Client: My target is a bacterial HepT-like domain-containing protein, and the site is a patch of helices and the loops beside them.

The target sequence is: MSKDELIEDIKIEIENLERLKEEMKVLLEKIGVQPGFVEIRAAASILHDFYSGVEKIFERIAINIDKNLPKGENCHIELLSQMAKPFPKIREPVISENLFQNLKEYLKFRHLFRHLYGFELKWDRFKELCIKLEDIFISLKSEIERFLKEKNCL

The starting nanobody is: EVQLLESGGGEVQPGGSLRLSCAASGFTFSNYEMSWYRQAPGKQREWVSVIDDEGDTGYAESVKGRFTISRDNAKNTLYLQMSSLRAEDTAVYYCARHPQKGTYDDHLSWGQGTLVTVKP

With residues numbered sequentially along each chain, how do the two meet?

Consultant: Every structure and binding effect here is computed, with nothing measured. The binder's W47, V50, D52 and H98 gather around the target loop carrying P86 and P88, and its D56 forms a salt bridge with target K89. On the helices, binder Y104 rests against target N74, I77 and E78, while binder D106 pairs with target K104. The framework also contributes through Q44, E61 and W110.

Client: The first round is H107F, in CDR3. How does it fare?

Consultant: It scores below the start. The histidine has no steady partner, whereas phenylalanine settles against target F100. Meanwhile, binder D106 loses its packing against target F100 and K104, along with the salt bridge. A new aromatic contact can come with losses nearby, and the start remains the working design.

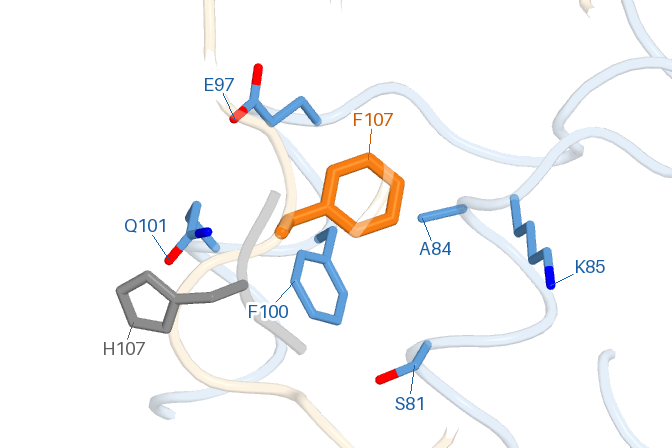
H107F, with the old side chain in gray, the new one in orange and target residues, including E97, F100 and Q101, in blue. Throughout, dashed lines are the polar contacts of just the one model drawn; the text follows the consensus of the predictions, so the two can differ.

Client: What about G102Y, also in CDR3?

Consultant: Predicted binding is greatly reduced. The glycine only grazes target E78, and with tyrosine the binder cannot be placed reliably. The ring may be too bulky here, or it may change how CDR3 folds.

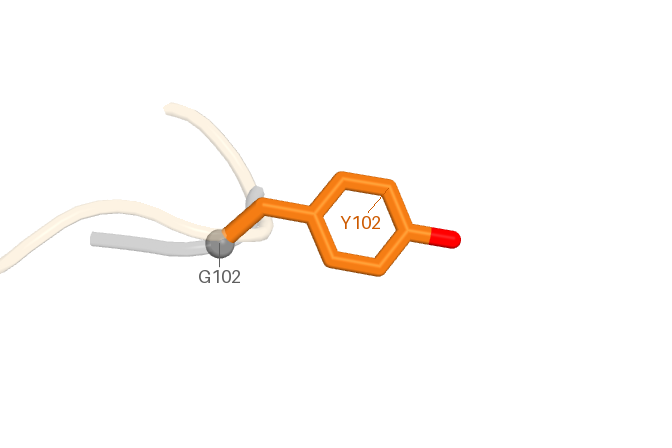
G102Y laid onto the earlier design's pose, with no target residue close enough to draw.

Client: And H98I, near the base of that loop?

Consultant: That swap is computed to be unfavorable. Histidine lies against target P86, while isoleucine meets K85 instead. Binder E61 also loses its backbone hydrogen bond to target E92, though those like charges separate, and binder D106 stops packing against target K104. Giving up the proline contact may unsettle the wider interface.

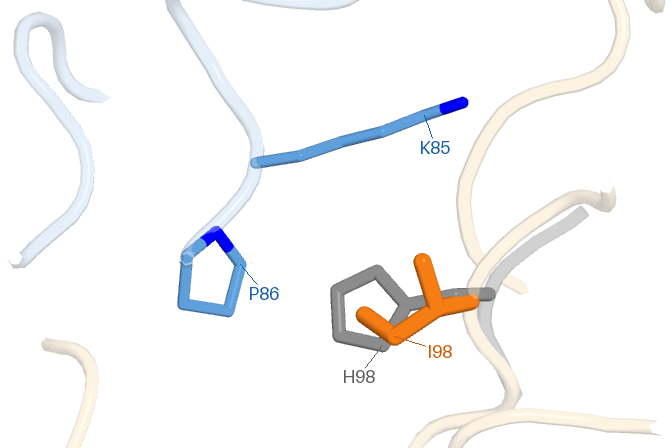
H98I beside target K85 and P86.

Client: What does D56Y do in CDR2?

Consultant: It scores far below the working design. Aspartate rests against target K89 and pairs with its positive charge. Tyrosine cannot supply that salt bridge, which plausibly explains the drop, although the variant gives no dependable pose to inspect.

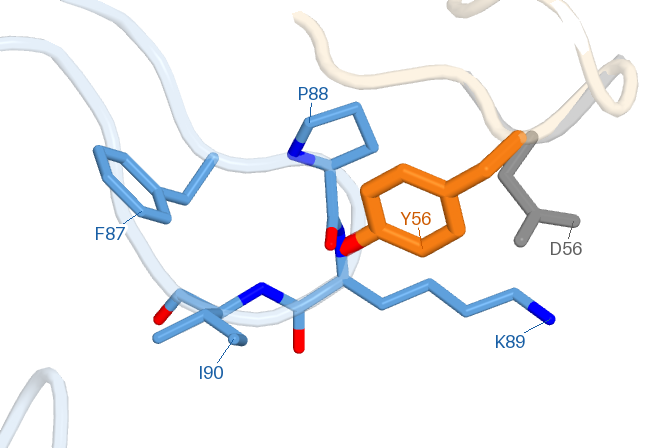
D56Y laid onto the earlier design's pose, near target F87, P88, K89 and I90.

Client: How about E33L, in CDR1?

Consultant: Predicted binding is sharply reduced. Glutamate just brushes target P86 and P88, and the leucine variant has no trustworthy placement. A hydrophobic side chain might seem suited to proline rings, but a loop also exposes polar backbone groups, which leucine's side chain cannot satisfy.

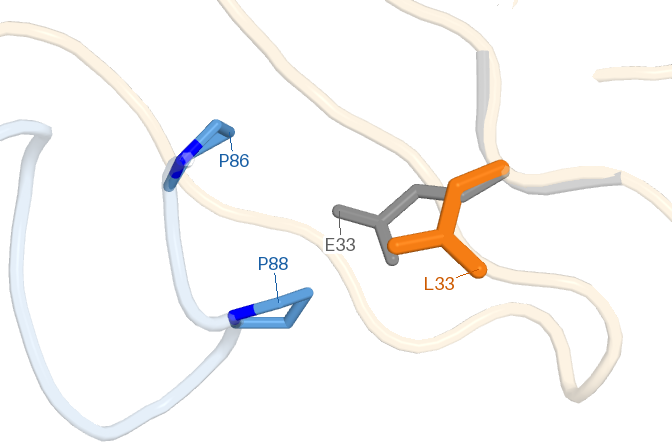
E33L superposed on the earlier design's pose, beside target P86 and P88.

Client: What happens with P99E in CDR3?

Consultant: It is computed to be strongly unfavorable. The proline makes only glancing contact with target K85. Glutamate could in principle pair with that lysine, but no convincing complex emerges. The proline's value may lie in holding the shape of CDR3.

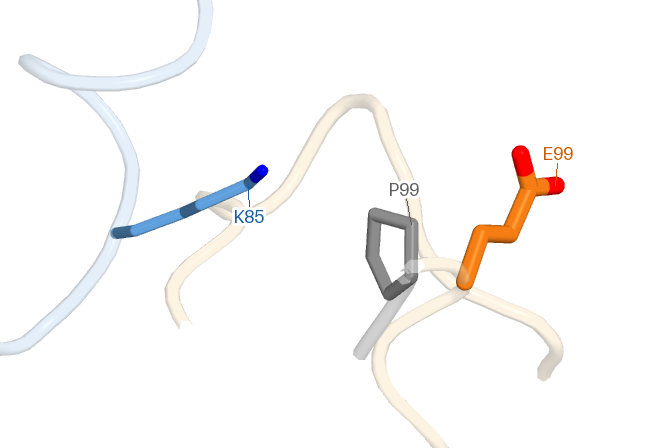
P99E laid onto the earlier design's pose, next to target K85.

Client: And D52E, in CDR2?

Consultant: This one scores far below the working design. Aspartate sits against target P88, and with glutamate the binder's position becomes uncertain. Since the charge is the same, the likely difficulty is the extra length and flexibility.

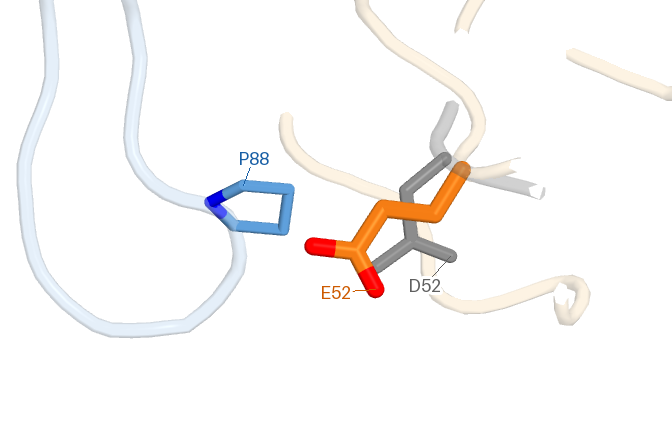
D52E next to target P88.

Client: What comes of V50Y, in the same CDR?

Consultant: Predicted binding is reduced by a wide margin. Valine nestles against both target P86 and P88, a compact nonpolar match for their rings. Tyrosine probably overfills that space, though its pose is too uncertain to confirm a clash.

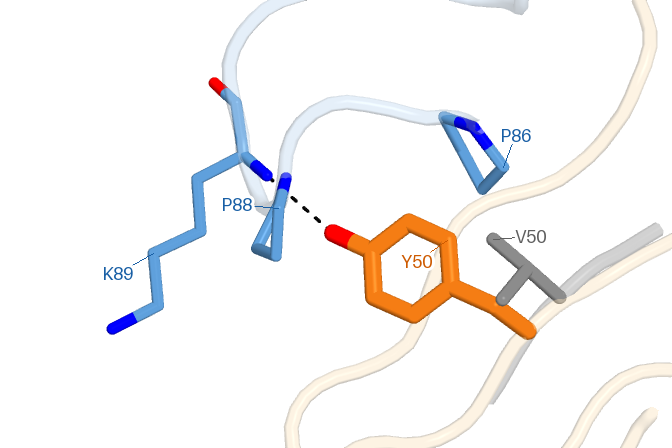
V50Y with target P86, P88 and K89.

Client: How does L108I, toward the end of CDR3, compare?

Consultant: Predicted binding is essentially unchanged. Either side chain only skims target E97, so moving the branch point alters little at the interface. The working design keeps leucine.

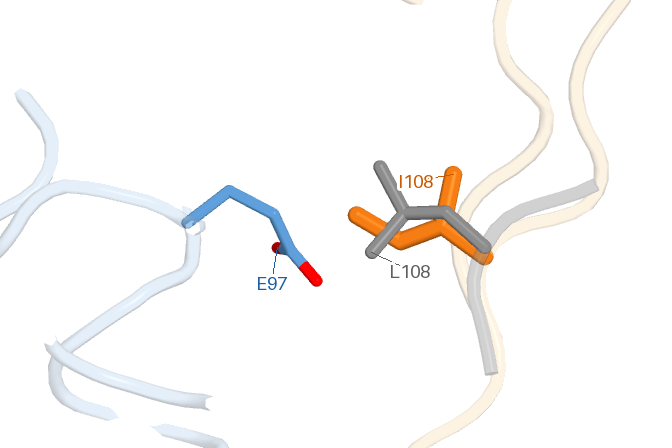
L108I beside target E97.

Client: What about G58V in CDR2?

Consultant: The swap is computed to be highly unfavorable. Glycine lies at the edge of contact with target P88, and the valine variant finds no reliable arrangement. A branched side chain may crowd the target loop or resist a backbone shape that glycine allows.

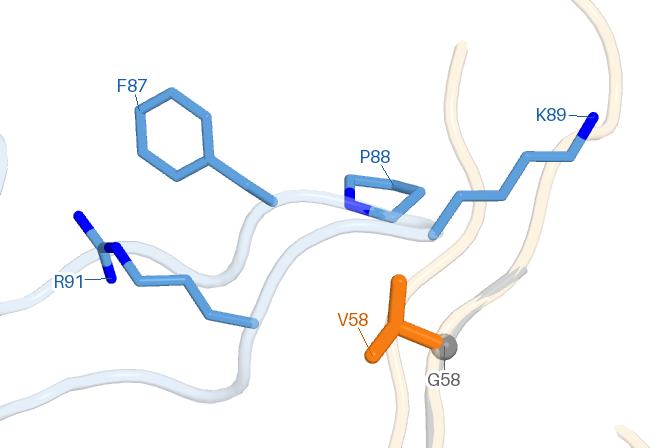
G58V laid onto the earlier design's pose, with target F87, P88, K89 and R91.

Client: And S35D, in CDR1?

Consultant: It scores far below the working design, which is still the starting sequence. Serine scarcely reaches target P86, and aspartate leaves the complex poorly defined. One possible cost is a partly buried charge beside a proline that cannot compensate for it.

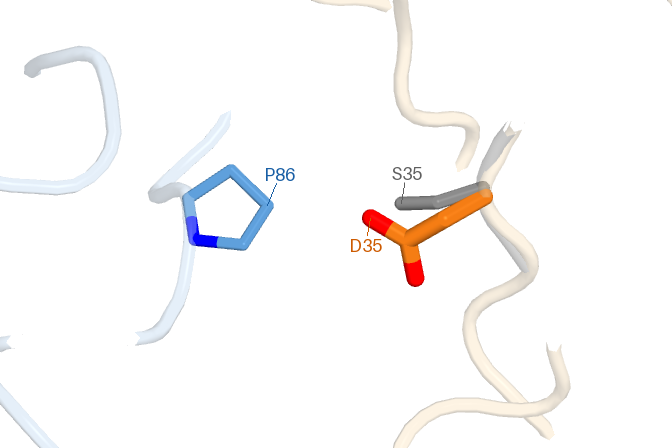
S35D superposed on the earlier design's pose, near target P86.

Client: What does Y104D do in CDR3?

Consultant: It scores about level and is not carried forward. Tyrosine's packing against target N74, I77 and E78 disappears, aspartate finds no lasting partner, and binder D106 stops packing against target K104. The contacts do not explain why this costs so little.

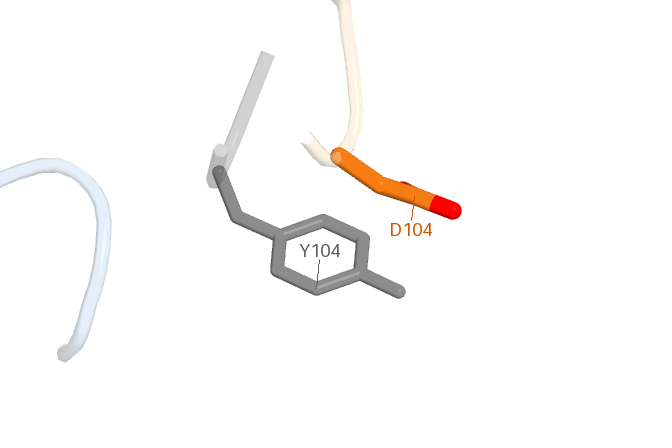
Y104D with the old binder laid onto the new pose and no target residue close enough to draw.

Client: How about E33Q, in CDR1?

Consultant: Predicted binding is greatly improved, and E33Q joins the working design. Where glutamate merely brushes the target's prolines, glutamine hydrogen bonds to the backbone of P86. Binder L108 also gains packing against target E97, while binder Q44 loses its hydrogen bond to target S96.

Glutamine has about the same reach as glutamate, but its amide can donate a hydrogen bond to a backbone carbonyl. Leucine also removes the charge and fares badly, so the gain probably depends on that donor.

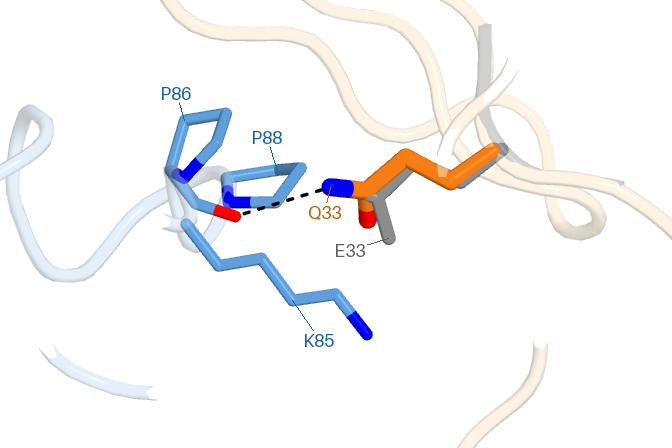
E33Q with target K85, P86 and P88.

Client: What does H107F do with Q33 in place?

Consultant: It scores below the new working design. Phenylalanine again reaches target F100 where histidine has no stable contact, and binder Y104 picks up target E78. No contacts are lost this time, so the earlier D106 losses cannot explain both results. The cause is unclear, and histidine stays.

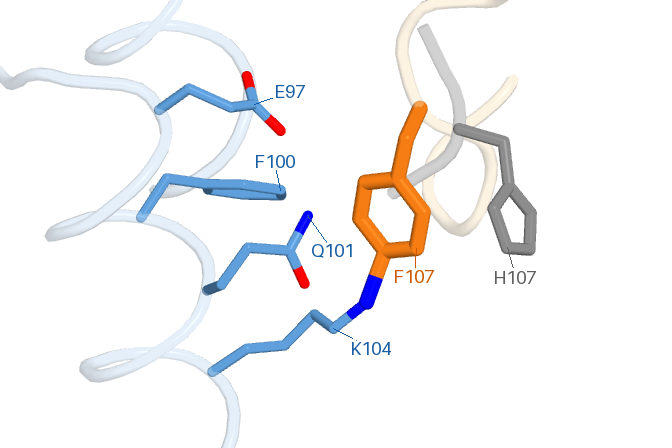
H107F among target E97, F100, Q101 and K104.

Client: And Y104F, in CDR3?

Consultant: Predicted binding is about unchanged. In the working design tyrosine touches target N74 and I77, while phenylalanine keeps only N74. As with aspartate, the result suggests that this side chain contributes little at this stage. Tyrosine is retained.

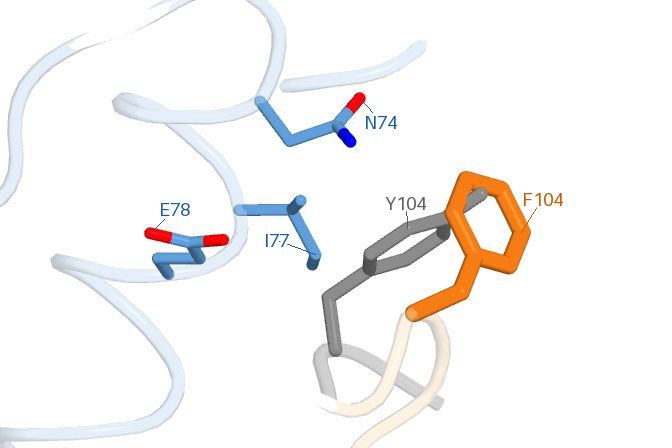
Y104F near target N74, I77 and E78.

Client: What about Y32H in CDR1?

Consultant: It is computed to be roughly neutral and is not adopted. Neither residue engages the target steadily. Binder Y104 slips away from target I77, and binder L108 from target E97, apparently at little cost.

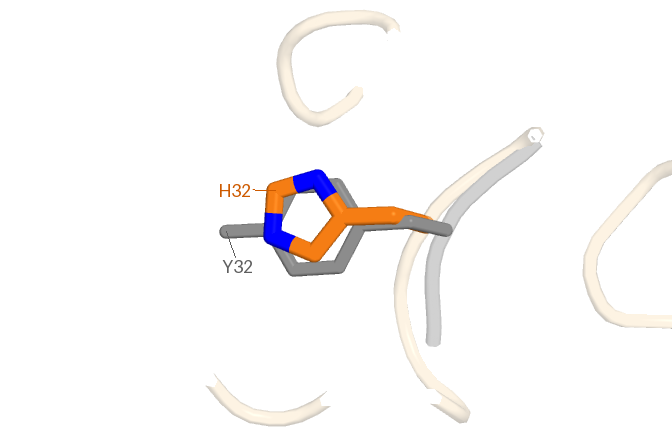
Y32H, with no target residue near enough to draw.

Client: How does G102P fare in CDR3?

Consultant: It scores above the working design and is carried forward alongside E33Q. Glycine hardly reaches target E78, but proline packs against both E78 and S81 on the helix. Binder Y104 leaves target N74, settles against target K104 and L107, and gains a backbone hydrogen bond to that lysine. Proline adds a small nonpolar surface and restricts the backbone, which may hold CDR3 in a shape that suits the helices.

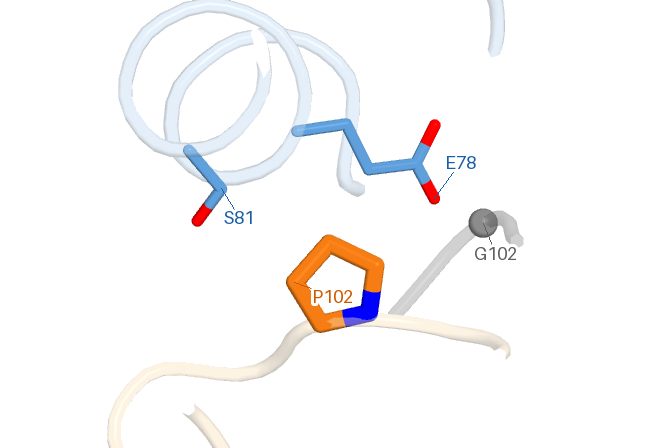
G102P beside target E78 and S81, with the old binder laid onto the new pose.

Client: And P102Y at that position?

Consultant: Predicted binding is greatly reduced, so proline stays. Its packing against target E78 and S81 is gone, tyrosine holds no steady contact, and the binder shifts on the target. Binder Y104 also loses its backbone hydrogen bond to target K104 and its packing against target K104 and L107. Tyrosine fares badly in place of either glycine or proline, suggesting that loop shape matters more here than added surface.

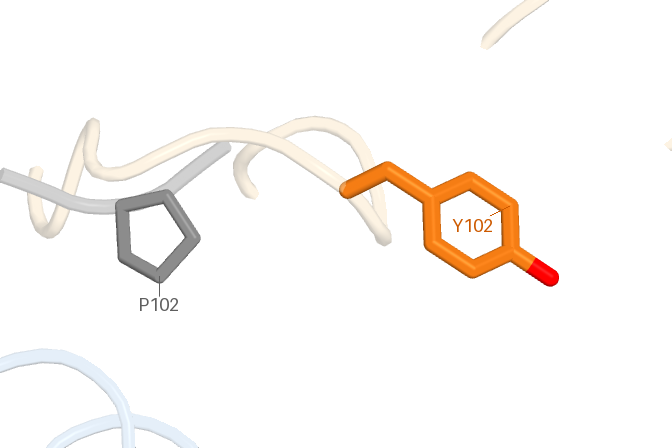
P102Y with the old binder laid onto the new pose and no target residue within drawing range.

Client: Which design comes out best overall?

Consultant: E33Q+G102P, which scores far above the start and has a confidently predicted interface.

Its sequence is: EVQLLESGGGEVQPGGSLRLSCAASGFTFSNYQMSWYRQAPGKQREWVSVIDDEGDTGYAESVKGRFTISRDNAKNTLYLQMSSLRAEDTAVYYCARHPQKPTYDDHLSWGQGTLVTVKP

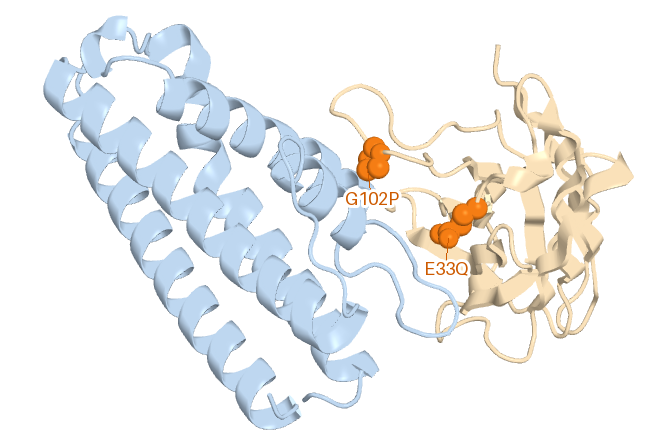
The whole final complex, with the target in pale blue, the binder in pale orange and the side chains from E33Q+G102P as orange spheres.

Client: So what does this target want from a binder?

Consultant: The predictions favor a close fit around the target loop from P86 to K89. At binder position 33 they prefer a neutral amide that can bond to the backbone of target P86. Around it, aromatic W47, compact V50, short D52 and H98 cover the target's prolines, while acidic D56 meets target K89.

On the helices, they favor proline at binder position 102, against target E78 and S81. Binder Y104 then lies against target I77, K104, L107 and K108, although its tolerance of swaps is known only without that proline. In the final model, binder Y37, H107, L108 and W110 surround target E97, with H107 hydrogen bonding to it and also touching target F100. No round varies the framework, so its contacts are of unknown weight.

The predictions disfavor extra bulk at binder positions 50, 52 and 58, acids at 35 and 99, leucine at 33, isoleucine at 98, and tyrosine at 56 or 102. Phenylalanine at 107 is also unfavorable despite its added contact. Overall, they favor keeping the small residues near the target loop, offering its backbone a hydrogen bond donor, and meeting the helix with a compact, rigid residue in CDR3.